Nanobody design review: Bacteroidota thioredoxin

The target is a thioredoxin from Bacteroidota: MVEDHEKILTLTDKNFQQQTRNKIVLIDFWASWCAPCRMMAPVLNDVAKELNGNSLVGKVNIEQYQSLAQRFGVRSIPTLILLKNGIEVNRFVGVKSKDFLLQQIGKV

The starting nanobody is: QVQLVESGGGLVRPGGSLRLSCAASGSTLSEKINGWYRQAPGKQRELVARIDSKGIIKYADSVKGRFTISRDNAKNAVYLQMNSLKPEDTAVYYCNAADPGGAYILYWGQGTQVTVSS

Predicted structure:
């Protein structure tokens, strides 16, 4: 299993509001038993390495924080939700490339 | 369309046992990752036990040694045997299935109440 880069936020029910307010955050909803989710791990590491300033990558483990997944209506994984100031502005289901994700983050 | 229906919940005294069942229709559970989650009032829904398509099992630490997940492929059902029940096990228990693919589709049952009380 690929380890998360140090820039990746681990999002929990306790830190979610603080970590997502006043920021642009791409959130990966995932589980360890999900093969396409594991494929996204290195991609998200590369995305995180290229982000600066007010844009971040976060991850929500849906086995531990199912209430967060339900709050955003996550019905499949991986689901990547792009938040601006705590508000969902887009979502992407399934495996996505680094360049696609960087482009989407840049548009907000 | 996949439907999951839980049964077997109820009221039981501390130290007692219950067996939860999750019957599936519209899809085959043996090809999926199946799980039991629970949610007590005012708390987060949490994983209790999971069994994947290869039969590999994981339990939450709070239930290890007391609960057993199993799957009966012939009946297309998943079970949770709950022994040595404690008041902190009181919750609504939800059956879950994840259908593998390019994205894993998640299915949930409606839940069954388990109450452990004197």
């Amino acid at each position: 299993m690929v380890e998360d880069h140090e820039k990746i936020l681990t999002l929990t029910d306790k830190n979610f509001q603080q970590q997502t307010r006043n920021k642009i955050v791409l959130i990966d909803f995932w589980a360890s038993w999900c093969a396409p989710c594991r494929m996204m791990a290195p991609v998200l590491n590369d995305v995180a390495k290229e982000l600066n300033g007010n844009s971040l990558v976060g991850k929500v483990n849906i086995e531990q924080y199912q209430s967060l997944a339900q709050r955003f209506g996550v019905r499949s994984i991986p689901t990547l939700i792009l938040l601006k100031n705590g508000i969902e502005v887009n979502r992407f289901v399934g495996v996505k490339s680094k360049d696609f994700l960087l482009q989407q983050i840049g548009k907000v | 369309q996949v439907q999951l229906v839980e049964s077997g919940g109820g009221l039981v005294r501390p130290g007692g046992s219950l067996r939860l069942s999750c019957a599936a229709s519209g899809s085959t559970l043996s090809e999926k990752i199946n799980g039991w989650y629970r949610q007590a009032p005012g708390k987060q829904r949490e994983l209790v036990a999971r069994i994947d398509s290869k039969g590999i099992i994981k339990y939450a630490d709070s239930v290890k040694g007391r609960f057993t997940i199993s799957r009966d492929n012939a009946k297309n059902a998943v079970y949770l045997q709950m022994n040595s029940l404690k008041p902190e096990d009181t919750a609504v228990y939800y059956c879950n299935a994840a259908d593998p693919g390019g994205a894993y589709i998640l299915y949930w049952g409606q839940g069954t109440q388990v109450t452990v009380s004197s």

All structures and outcomes described here are computed predictions that no measurement has verified.

Round 1 substitutes G101R, Y104F and L106V in the binder's CDR3 (numbering is sequential along each chain). Together they likely make a far looser binder than the start. F104 still lies against target W33, C34 and P36, but lacks the hydroxyl for tyrosine's hydrogen bond to the target A35 backbone. V106 keeps the backbone bond to target R75, R101 finds no lasting partner, and framework contacts shift. No single substitution can be blamed, and the starting design stays.

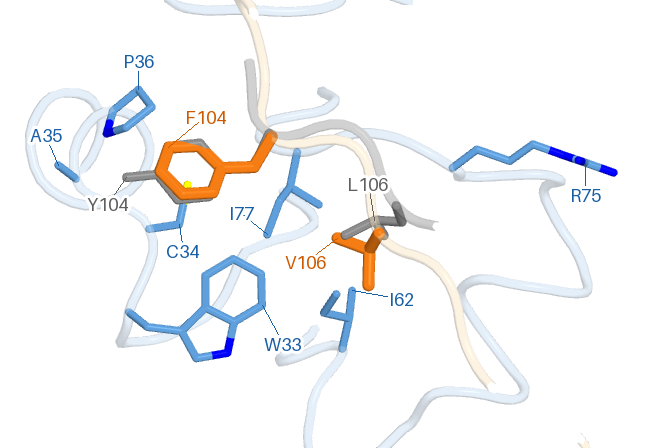
Y104F and L106V near target W33, A35, P36 and R75, with old side chains gray, new ones orange and target residues blue. Each close-up shows one of several predicted models, with close polar atoms joined by dashes; a bond that most other predictions lack is treated as absent in the text.

Round 2 tries A103V in CDR3, and the binder's predicted hold tightens. Alanine only grazes the target, whereas valine rests against target S76 and V93. Its two extra methyl groups probably fill space that alanine leaves open. A103V is carried forward.

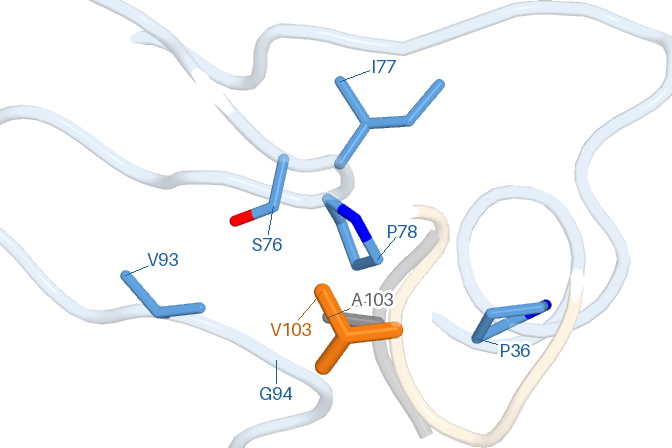
A103V among target S76, I77, P78, V93 and G94.

Round 3 sets I33V, G101S, Y104M and I105N against the best design so far, which keeps a large advantage in predicted binding. Binder V33 still meets target W33, and M104 keeps tyrosine's partners, but binder V103 and L106 slip from target S76 and I77 respectively. A flexible methionine may brace the loop less well than a ring, though the other substitutions could contribute.

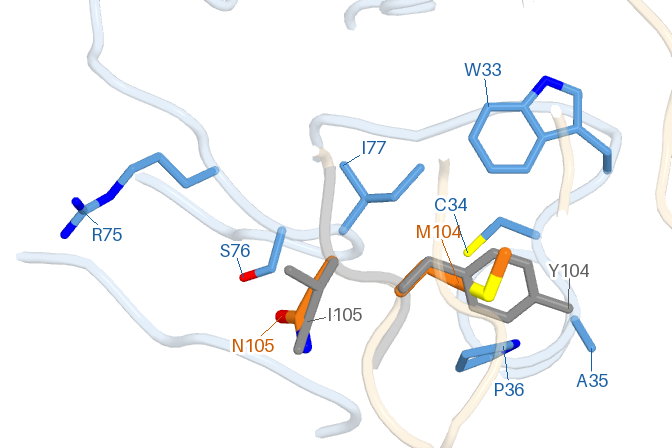
Y104M and I105N beside target W33, P36, R75 and S76.

In round 4, if R50I is made in CDR2, binding is likely to be much poorer. Binder R50 lies against target W33 and forms a salt bridge with target E63. Isoleucine preserves the tryptophan contact but, being short and uncharged, loses the glutamate. As the only substitution, it suggests that the charge pair matters.

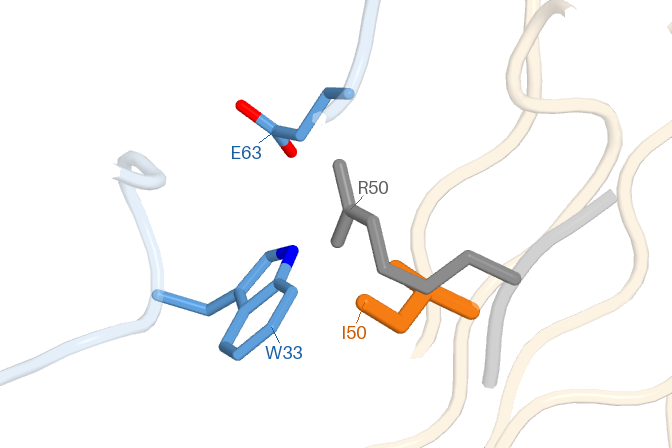
R50I with target W33 and E63.

As for round 5, with I33L, Y104F, I105N and L106Q, the nanobody is predicted to end up binding far worse. It cannot be placed reliably on the target, so there are no new contacts to read. Binder L106 had nestled against target I62, R75 and I77, and polar glutamine may suit that largely hydrophobic patch poorly.

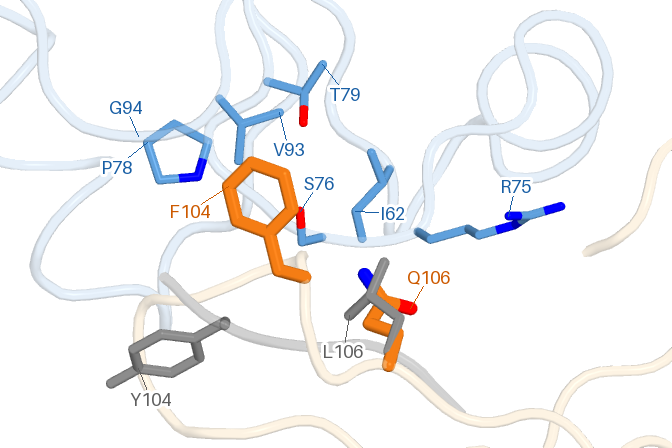
Y104F and L106Q, overlaid on the earlier design's pose, near target I62, R75, S76 and V93.

Round 6 combines I33V, V103T and Y104K, which are expected to make for a much worse binder. No dependable binding position emerges. Threonine would bring a hydroxyl toward target V93, and lysine a charge to the nonpolar surface of target W33, C34 and P36. Either could be costly to bury.

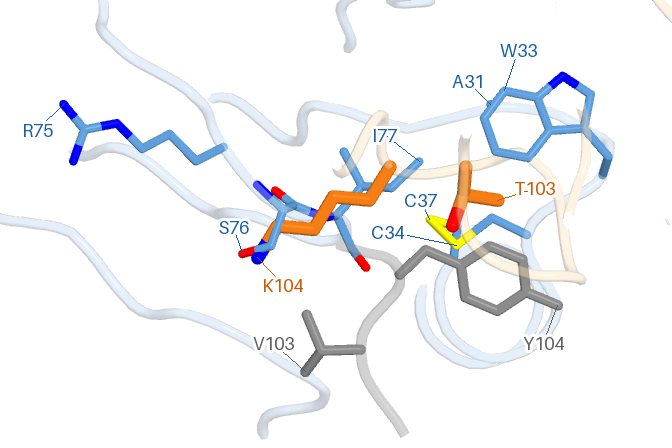
Y104K and V103T, overlaid on the earlier design's pose, near target W33, C34, S76 and I77.

In round 7, Y104E alone likely makes the binder far looser than the best design so far. Tyrosine covers target W33, C34, P36 and I77, while the glutamate variant has no convincing placement. Trading a broad aromatic face for a carboxylate that prefers water probably removes a central anchor.

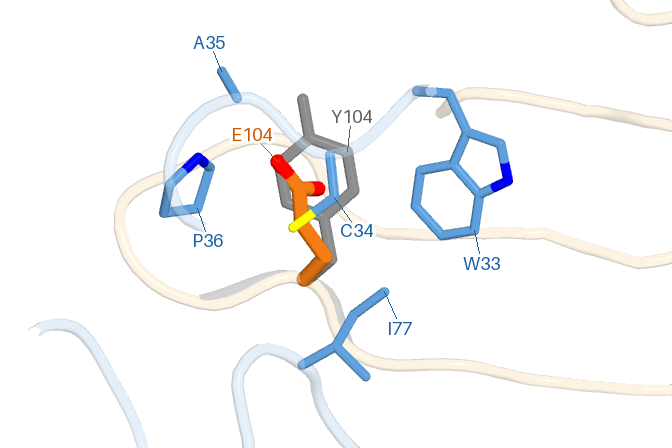
Y104E with target W33, C34, P36 and I77.

With I33L, A98V and G102L in round 8, the modelled hold tightens. Binder L33 in CDR1 and V98 in CDR3 both touch target W33, as their predecessors did, and L102 only brushes target P36. A snugger hydrophobic fit around the tryptophan is plausible, but no new partner appears and the credit cannot be divided. All three are carried forward.

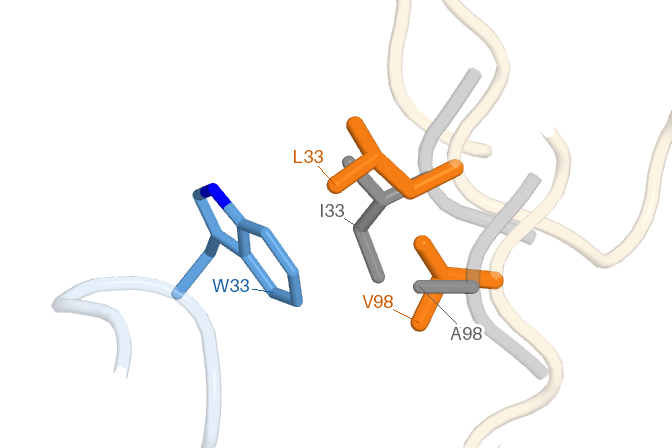
I33L and A98V around target W33.

Round 9 compares R50Q, Y104Q and I105L with the best design so far, and predicted binding heavily favors the existing design. Q50 loses the salt bridge to target E63, as does binder K58. Q104 keeps the backbone bond to target I77 but leaves target W33, which Q50 hardly reaches. Losses of both charge pairing and aromatic packing probably contribute.

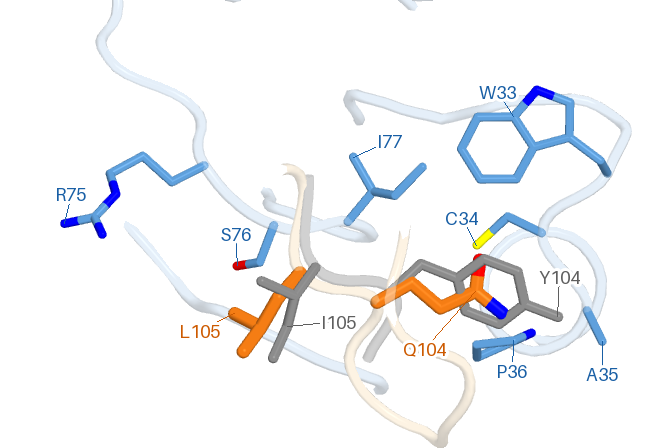
Y104Q and I105L near target W33, P36, S76 and I77.

If L102R, V103L and L106D are made, as in round 10, binding is likely to be far poorer. The variant's position on the target is uncertain, so any explanation is tentative. Aspartate puts a charge where leucine lay along target R75, and L103 may be too large for the space beside target S76 and V93.

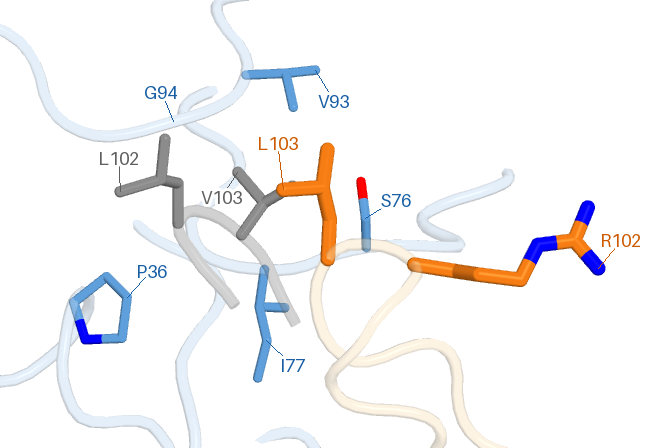
V103L and L102R near target P36, S76 and V93.

As for Y104M alone in round 11, the nanobody is expected to bind much worse. Methionine retains tyrosine's contacts with target W33, C34 and P36 and the backbone bond to target I77, so the local contacts do not explain the drop. Farther away, binder R45 loses its bond to target S67, and packing on target E63 thins. The rigid ring may help set the whole binder's angle.

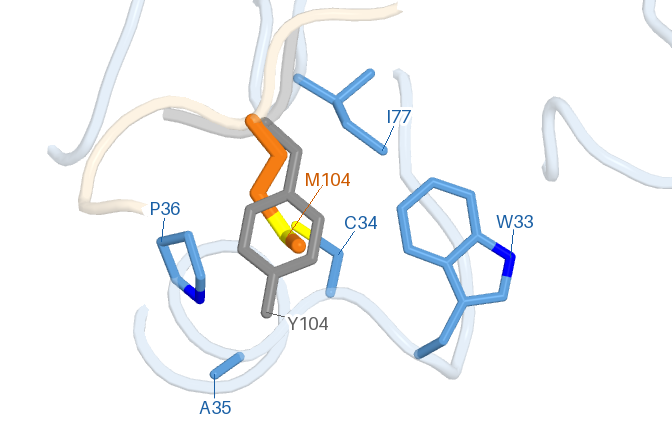
Y104M against target W33, C34, P36 and I77.

Round 12 brings L33H, R50Y and L102F, which make for a far worse binder in the prediction. Y50 has no stable contact, forfeiting both target W33 and the salt bridge to target E63, and the more polar H33 only skims that tryptophan. Framework bonds to target S67 also disappear. Aromatic rings here seem unable to replace what leucine and arginine supply.

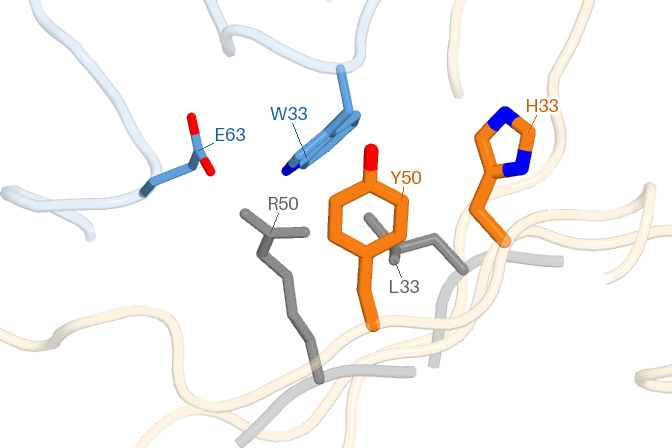
R50Y and L33H with target W33 and E63.

In round 13, L29S, E31I, K32I and D99V likely make a tighter binder than the best design so far. None of these positions touches the target steadily, before or after, and binder L106 merely shifts its packing from target R75 to I77. The contacts leave the gain unexplained, although altered loop shape or charge might contribute. All four are carried forward.

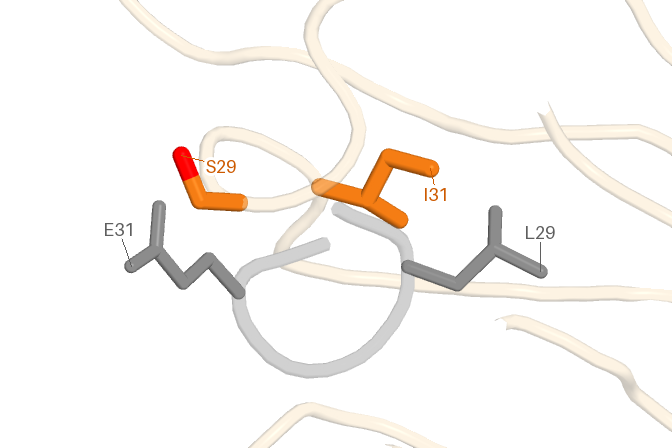
L29S and E31I, with the old binder overlaid on the new pose and no target residue near enough to draw.

With L33I in round 14, the predicted hold is essentially unchanged. Both isomers rest on target W33, suggesting that this position tolerates either branching pattern. The binder keeps L33.

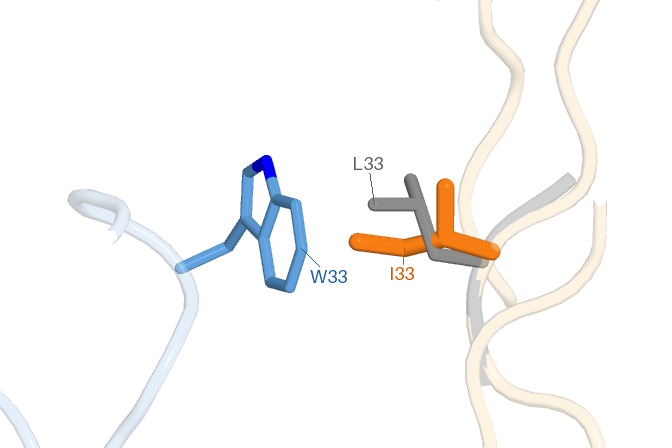
L33I beside target W33.

Round 15 weighs L33I, I57T, L102P and I105T against the best design so far, and computed binding is roughly a tie. T105 gains a hydrogen bond to target S76, which isoleucine only grazed, while T57 and P102 remain peripheral. Binder R50 and L106 lose packing on target W33 and I77 respectively, perhaps offsetting the new bond. None of the four is kept.

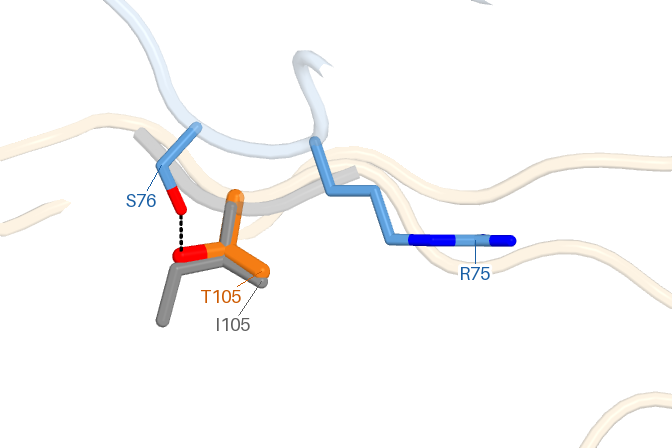
I105T with target R75 and S76.

In round 16, if L33M, V103W and Y104E are made, binding is likely to be much poorer. M33 still meets target W33, and W103 extends to target G94 while keeping valine's partners. E104 holds the backbone bond to target I77 but loses target W33. Given round 7, the glutamate is the likeliest cause.

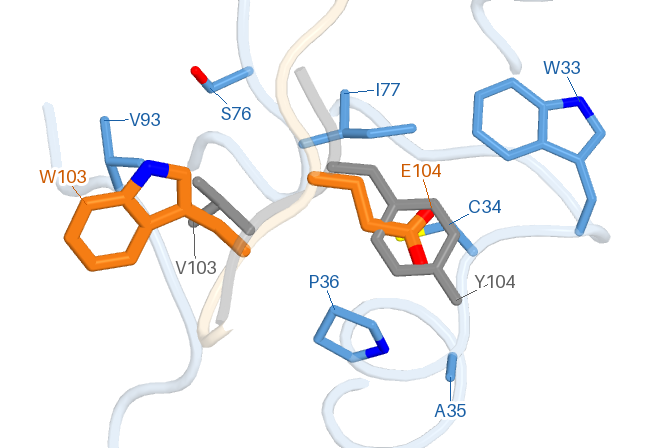
Y104E and V103W near target W33, P36, S76 and V93.

The best design overall comes from round 13 and is predicted to bind far better than the start, with a confidently modelled interface. It carries L29S, E31I, K32I, I33L, A98V, D99V, G102L and A103V.

Its sequence is: QVQLVESGGGLVRPGGSLRLSCAASGSTSSIILNGWYRQAPGKQRELVARIDSKGIIKYADSVKGRFTISRDNAKNAVYLQMNSLKPEDTAVYYCNAVVPGLVYILYWGQGTQVTVSS

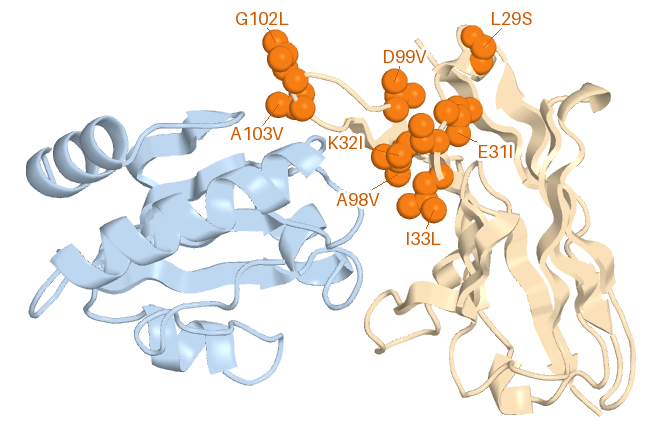
The whole final complex, with the target pale blue, the binder pale orange and side chains that differ from the start as orange spheres.

The predictions favor a binder that surrounds target W33 with hydrophobic side chains and pairs its CDR3 backbone with target R75 and I77. That means tyrosine at binder 104, leucine or isoleucine at 33, and valine at 103 against target S76 and V93. Binder V98 and L106 complete the packing, though neither position is tested alone. They also favor arginine at binder 50, which joins K58 in pairing with target E63. Binder framework residues Q44, R45, L47 and W108 extend the interface over target D13, E63, Q66, S67 and Q70, but are never varied.

Binder positions 57, 102 and 105 appear to allow some variation. The changes to avoid are replacing binder Y104, even with a methionine that reaches the same partners, and removing the positive charge at 50. On weaker evidence, the predictions also disfavor polar or charged side chains at binder 106.